Designing a minibinder for a Pseudomonas DUF192 protein

The target is a DUF192 domain-containing protein from Pseudomonas.

Target sequence: MKHSALLSVALGLASNMALAQLPECRVVFPSDQARDLPLAATPDARTIGLSGRDDVGDGMLFAWPHDGLRELWMKDTRVALSAAFIDNGGTVRKLVDMRPFSLQRHASDEPVRYIIEVARGEFAGLGVVVGSRVNIDCDYAEG

Starting binder sequence: MEKKYRVSVPIPGHNIFFVTILTESDLDNPEVVKKLKREIEDDFGDLAEEGYEAVKKELKRLIQ

Computed backbone of the complex, before any changes:
């Protein structure tokens, strides 16, 4: 499958309103399972995330240009999620389980560059624990 | 030694906060402000001006 086949969803409409219309990154987890996750790499895409969604799908990858302090909540998210906070080198620094609609703040304790959100509890089957390495390949435009 | 404040403000649209560490005098330092505005733009996008105002307001609230 060409990377661009997923992004060539021209009939899926160009918009960050639907996950299928975001670019994707290939993520390989410690279990050797791989997922092509929608990439939220712009301010608008990162802000929207999975909020208001009934279906998590395979999850979402949030990315910034560099490591930084990150913080999130579940104020407008109706599905239960788990999040992994991941540094620039692909090391998982923190894992949290997050309740729907919760105002609990979940902050990275260290600078991180990525956050992966999946349905609550899925990280165990993907072999993810704090200290794990996750391979994130977002070279969808460059080759 | 100047007190550091963790300034965390919600980004309009919902579930992500902008987070930074500032001292009271940082907003008087042009190089700090330049860096801060770039960081705010990375998270707020087109709302960067509103983001900067929100950060200033929150810092003032924390200082009293």

Every verdict on binding is a prediction from a modeled interface, with structures and outcomes computed rather than measured.

Round 1. What does R6S do in the binder's first strand?

Prediction: The swap is tolerated, and the starting design remains the best so far. Binder Arg6 forms a salt bridge with target Glu71, whereas the short serine has no lasting contact with the target. That bridge appears to be dispensable.

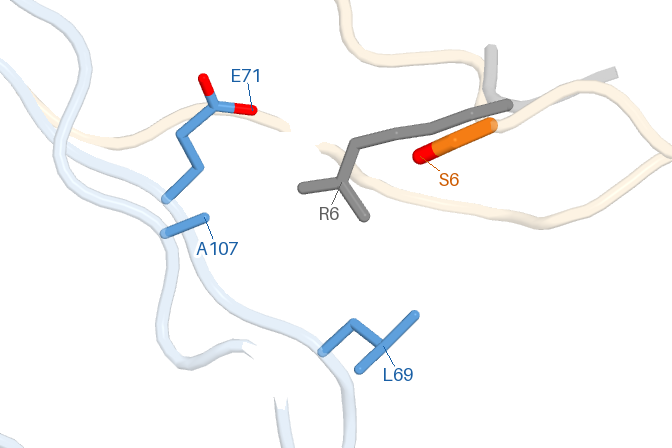
R6S is shown near target Leu69, Glu71 and Ala107, with the old side chain gray, the new one orange and target residues blue. Dashes in these pictures mark polar contacts in a single prediction; only those that persist from model to model count as bonds in the text.

Round 2. How does V19I, in the second strand, fare?

Prediction: The calculation disfavors it, so Val19 stays. The binder's valine rests against target Leu69, and isoleucine extends that contact to target Arg70 and Glu71. The added contacts do not explain the setback, though a larger side chain may fit awkwardly here.

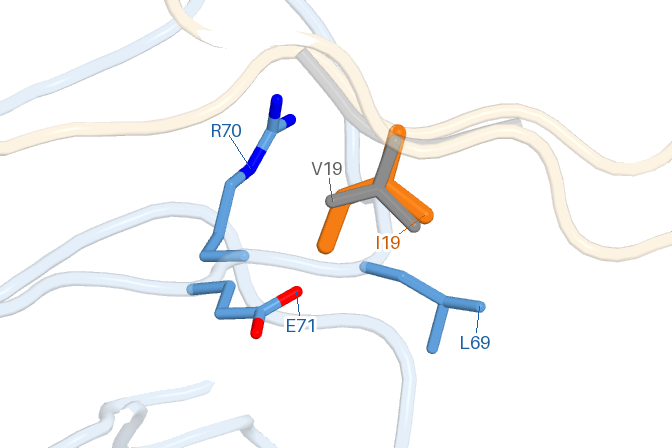
V19I is shown with target Leu69, Arg70 and Glu71.

Round 3. What follows from F17N, in the same strand?

Prediction: Binding is about as likely as before, by the model, and Phe17 is retained. The binder's ring lies against target Glu71, Leu72, Trp73 and Arg105. Asparagine touches only Glu71, keeping the backbone hydrogen bond to it and adding one from its side chain.

Elsewhere, binder Ser8 gains a hydrogen bond to target Arg105, binder His14 meets target Arg46, and binder Ile16 trades target Arg46 for Leu72. These adjustments may offset the missing ring.

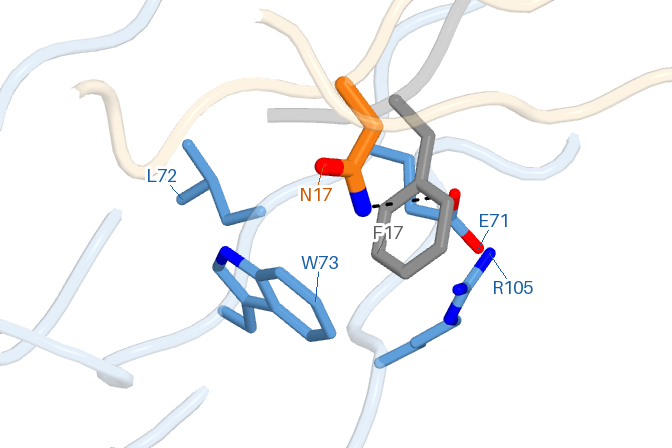
F17N is shown with target Glu71, Leu72, Trp73 and Arg105.

Round 4. What happens with F17G?

Prediction: This variant is less likely to bind, by the model, and is set aside. Glycine preserves the backbone hydrogen bond with target Glu71 but gives up all the ring's packing, and binder Ile16 loses touch with target Arg46. Backbone pairing alone seems unable to make up the difference.

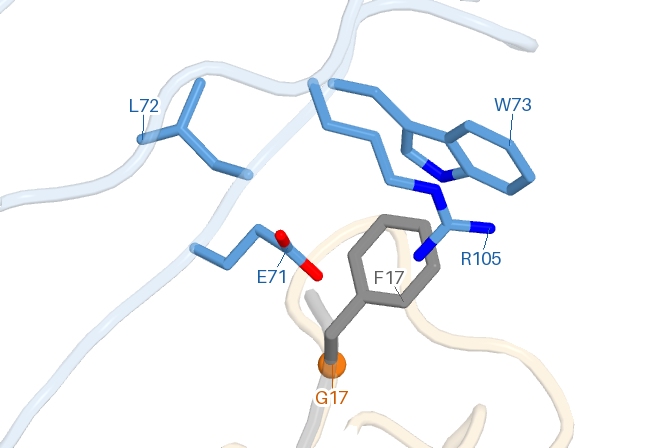
F17G is shown with target Glu71, Leu72, Trp73 and Arg105.

Round 5. How does the design respond to S8D, in the first strand?

Prediction: The calculation is indifferent, and Ser8 stays. The binder's serine hydrogen-bonds to target Glu71. Aspartate puts a negative charge beside that glutamate but also forms a salt bridge with target Arg105, so repulsion and attraction may roughly cancel.

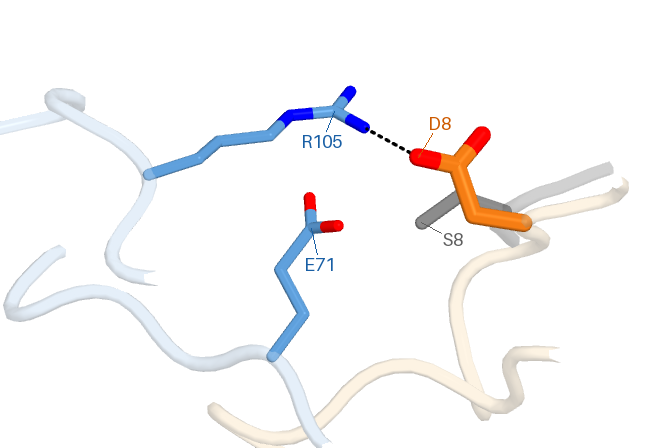
S8D is shown with target Glu71 and Arg105.

Round 6. What does I16F do in the loop between these strands?

Prediction: The swap is advantageous and becomes part of the best design so far. Binder Ile16 sits against target Arg46, Phe62 and Trp64. Phenylalanine keeps those neighbors and also reaches target Leu72, probably filling this largely hydrophobic, aromatic pocket more fully.

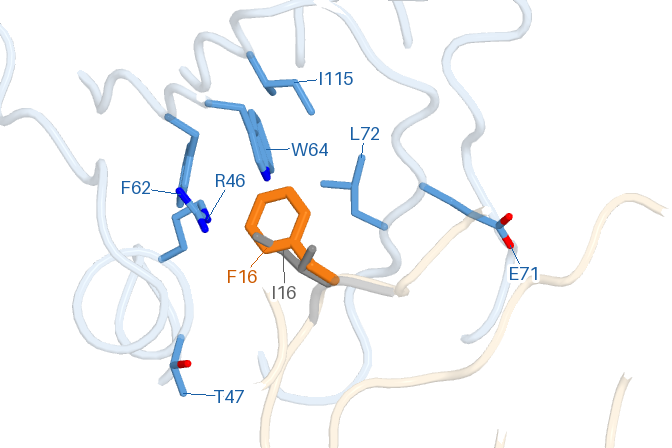
I16F is shown with target Arg46, Phe62, Trp64, Leu72 and nearby residues.

Round 7. What comes of I21V, in the second strand?

Prediction: It is tolerated but not carried forward. Binder Ile21 leans on target Leu69, which the shorter valine only grazes. Close packing at this position seems to matter little.

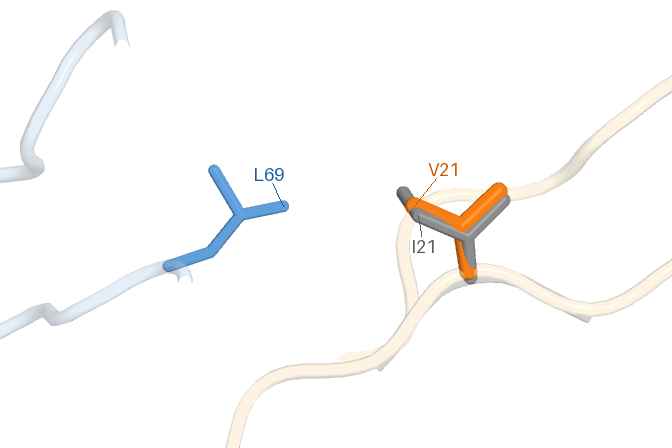
I21V is shown with target Leu69.

Round 8. How does E41V, in the first helix, fare?

Prediction: The calculation favors it, making I16F+E41V the best design so far. Both glutamate and valine at binder position 41 merely brush target Pro43, so direct contacts do not explain the gain.

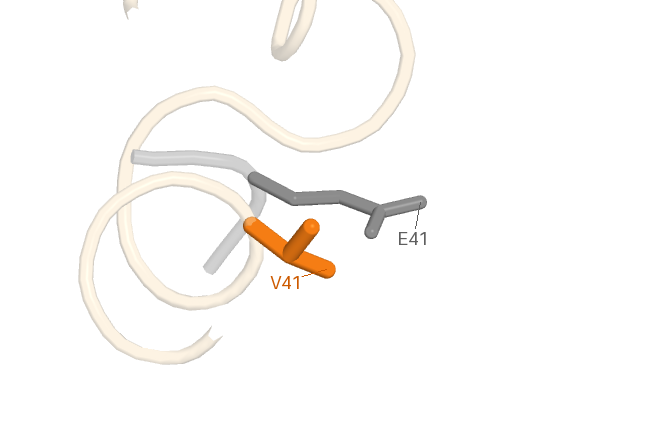
E41V is shown with no target residue near enough to draw.

Round 9. What is the effect of N15V, in the loop?

Prediction: The likelihood of binding hardly moves, by the model, and Asn15 stays. The binder's asparagine hydrogen-bonds to target Ser51 and Thr77 and lies against target Trp73. Valine loses these contacts but keeps the backbone hydrogen bond with Trp73, suggesting that the polar side chain is optional.

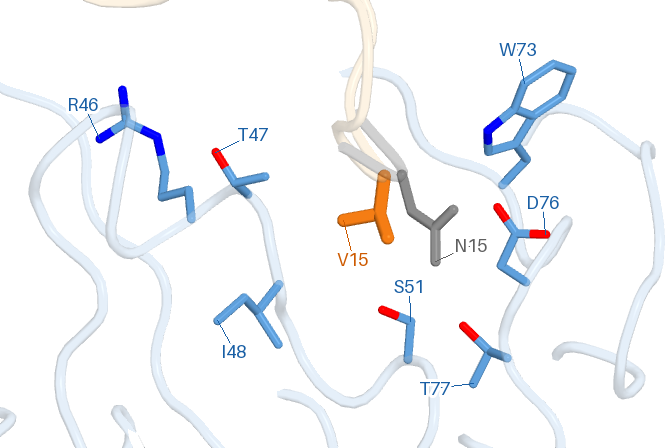
N15V is shown with target Ser51, Trp73, Thr77 and nearby residues.

Round 10. What about N15P?

Prediction: Proline is tolerated too, leaving the best design so far unchanged. It gives up asparagine's side-chain contacts and settles against target Thr47. The backbone hydrogen bond with target Trp73 survives, presumably through the binder's carbonyl, since proline has no amide hydrogen to donate.

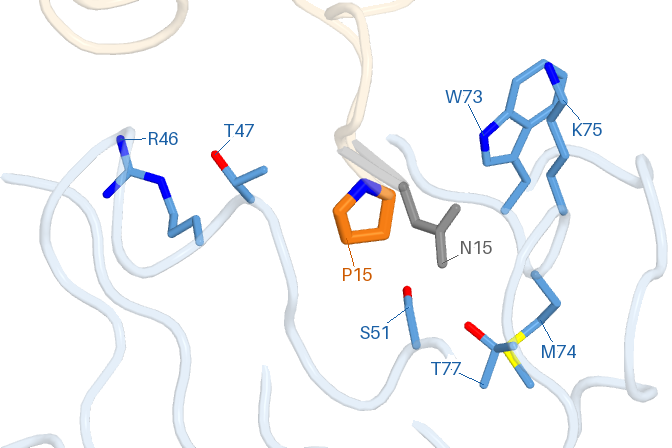
N15P is shown with target Thr47, Ser51, Trp73, Thr77 and nearby residues.

Round 11. What happens with F16Y?

Prediction: The swap is damaging, so the binder keeps Phe16. Tyrosine still contacts target Phe62, Trp64 and Leu72, and it adds packing with target Ile115 and a hydrogen bond to target Glu117. Burying its hydroxyl in a mostly nonpolar pocket may cost more than that bond repays.

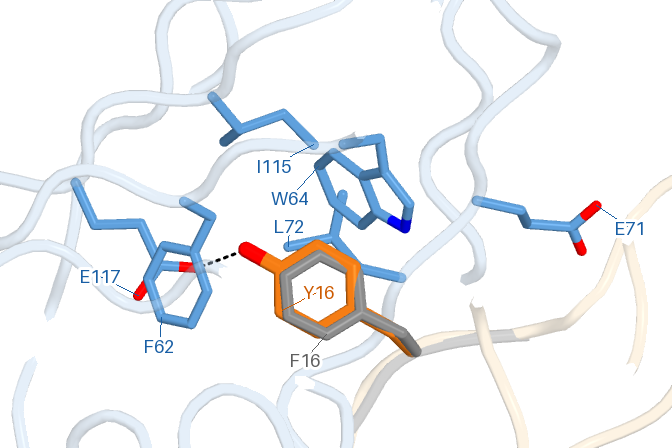
F16Y is shown with target Phe62, Trp64, Glu71, Leu72, Ile115 and Glu117.

Round 12. How does the design respond to F17K?

Prediction: It is far less likely to bind, by the model, and the swap is dropped. Lysine keeps the backbone bond and packing with target Glu71 but loses the ring's packing with target Leu72, Trp73 and Arg105. It also brings a positive charge close to that arginine, which probably compounds the loss.

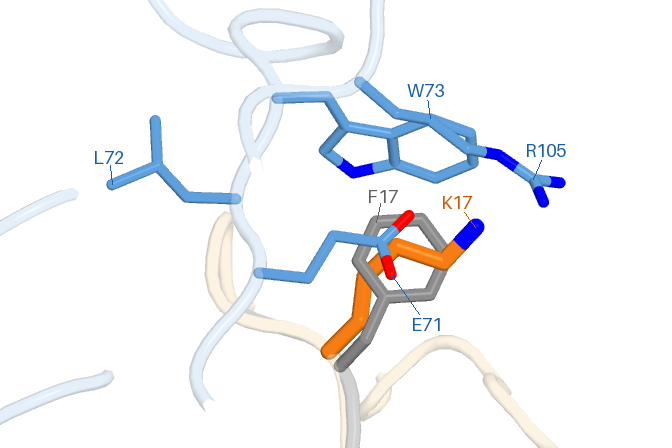
F17K is shown with target Glu71, Leu72, Trp73 and Arg105.

Round 13. What does F17N do in a binder carrying I16F+E41V?

Prediction: This time the calculation disfavors it, and Phe17 stays. Asparagine again confines its contacts to target Glu71. Binder Ser8 gains a hydrogen bond to target Arg105, and binder Val19 meets target Glu71, but the loop adjustments of round 3 do not recur. Their absence may be why the same swap is neutral in one setting and costly in another.

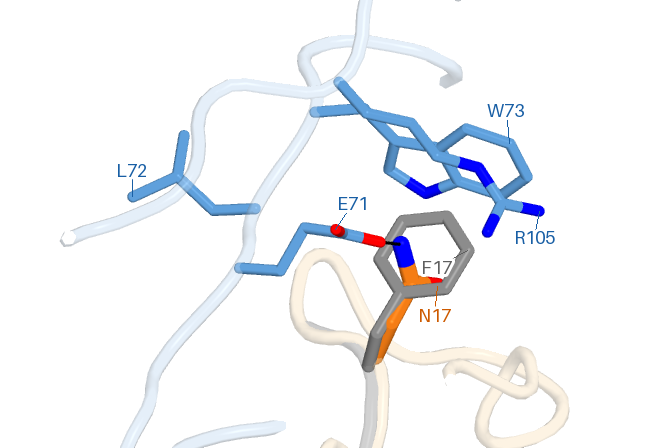
F17N is shown with target Glu71, Leu72, Trp73 and Arg105.

Round 14. What comes of H14G, in the loop?

Prediction: The variant is more likely to bind, by the model, and H14G+I16F+E41V becomes the best design so far. Binder His14 touches and hydrogen-bonds to target Thr47, while glycine only skims target Thr47, Trp73 and Asp76. These contacts do not account for the gain, though glycine's flexibility may let the loop settle more comfortably.

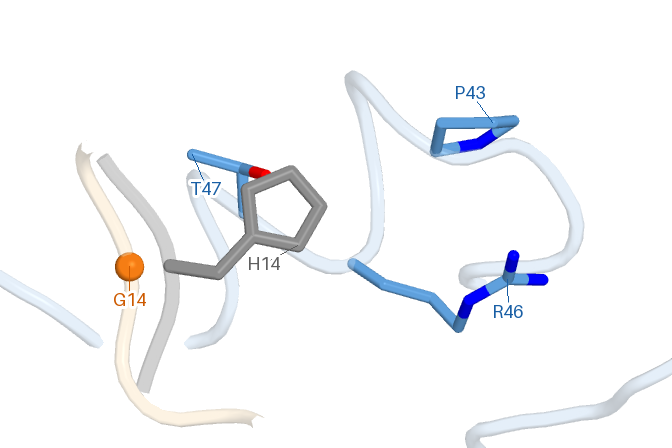
H14G is shown with target Pro43, Arg46 and Thr47.

Round 15. How does N15P fare next to the binder's Gly14?

Prediction: It is again neutral and is not adopted. Here binder Asn15 rests against target Trp73 and Met74, and hydrogen-bonds to target Thr77 and the backbone of Lys75 and Asp76. Proline exchanges all this for contact with target Thr47, keeping the backbone bond with Trp73. Even this fuller polar network appears replaceable.

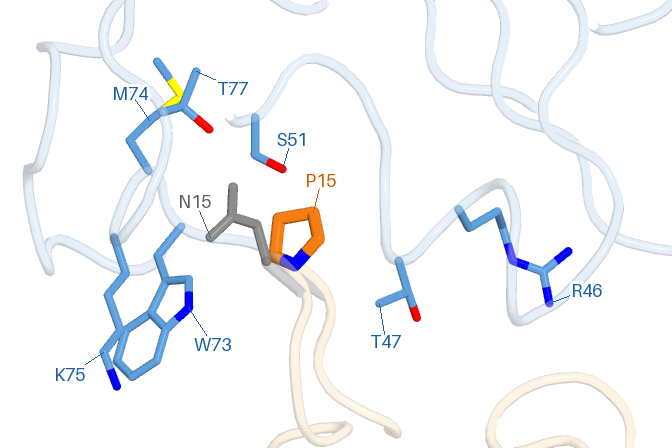
N15P is shown with target Thr47, Trp73, Met74, Lys75, Thr77 and nearby residues.

Round 16. What is the effect of R6K?

Prediction: The calculation has no real preference, so Arg6 stays. Lysine keeps the binder's positive charge but loses the salt bridge, making only glancing contact with target Glu71 and Ala107. As with serine, the bridge seems to count for little.

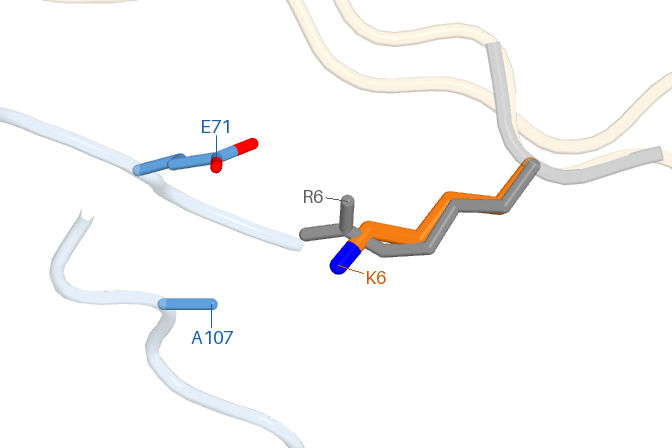
R6K is shown with target Glu71 and Ala107.

Round 17. What follows from F17R?

Prediction: The swap is damaging and is left out. Arginine keeps the backbone bond with target Glu71, adds a salt bridge to it, and lies along target Glu71, Trp73 and Arg105. However, it loses target Leu72 and places a positive charge near Arg105. The retained packing and new bridge may explain why the penalty is milder than lysine's, although the two swaps are made in different designs.

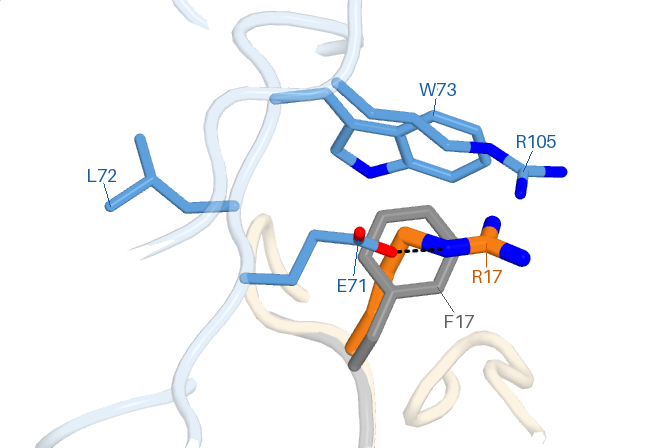
F17R is shown with target Glu71, Leu72, Trp73 and Arg105.

Round 18. What does N15Y do?

Prediction: Tyrosine is disfavored by the calculation, and the binder keeps Asn15. The backbone bond with target Trp73 holds, but asparagine's other contacts give way to packing and hydrogen bonds with target Ser51. Since valine and proline shed asparagine's side-chain contacts without harm, tyrosine's bulk is the likelier problem.

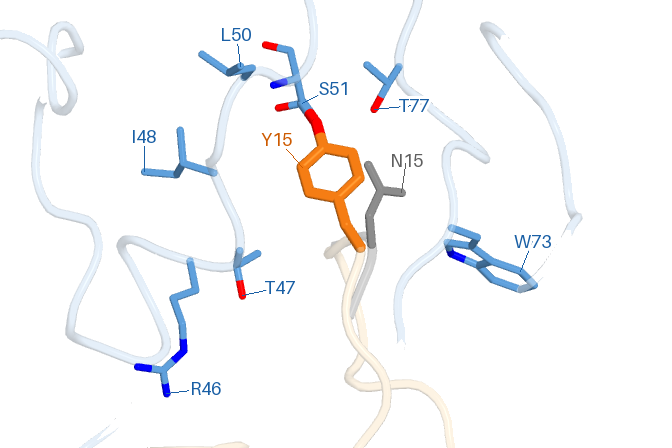
N15Y is shown with target Ser51, Trp73, Thr77 and nearby residues.

The best design overall is H14G+I16F+E41V. By the model, it is far more likely to bind than the starting design, and its interface is predicted with confidence.

Final binder sequence: MEKKYRVSVPIPGGNFFFVTILTESDLDNPEVVKKLKREIVDDFGDLAEEGYEAVKKELKRLIQ

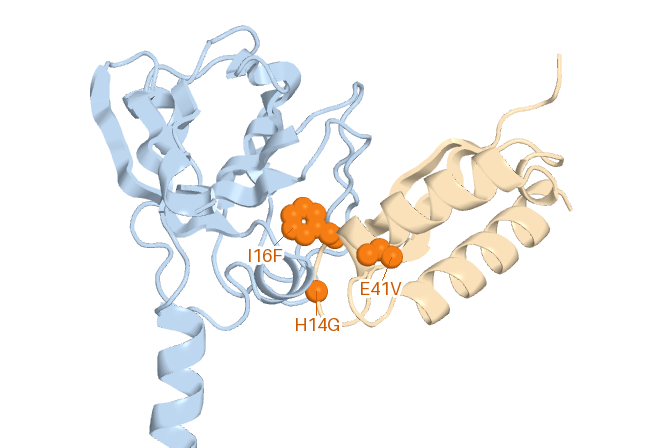
The whole final complex is shown with the target pale blue, the binder pale orange and the changes H14G+I16F+E41V as orange spheres.

Against this target, the predictions favor an interface carried by phenylalanines at binder positions 16 and 17. Phe16 sits among target Arg46, Phe62, Trp64, Leu72 and Ile115, where it is preferred to both isoleucine and the more polar tyrosine. Phe17 pairs its backbone with target Glu71 and covers target Leu72, Trp73 and Arg105. Glycine and positive charges, especially lysine, are best avoided there, and asparagine is tolerated only in the starting design.

Around this core, the calculations prefer glycine at binder position 14, valine at 41, valine over isoleucine at 19, and a compact residue rather than tyrosine at 15, where the backbone bonds to target Trp73. Binder positions 6, 8 and 21 accept the alternatives tried. Binder Asp42 and Asp43 make polar contacts with target Arg46, and Asp43 also with target Trp64, but their importance is untested. Overall, the predictions favor well-fitted aromatic packing, while an extra hydrogen bond or salt bridge is no guarantee of a gain.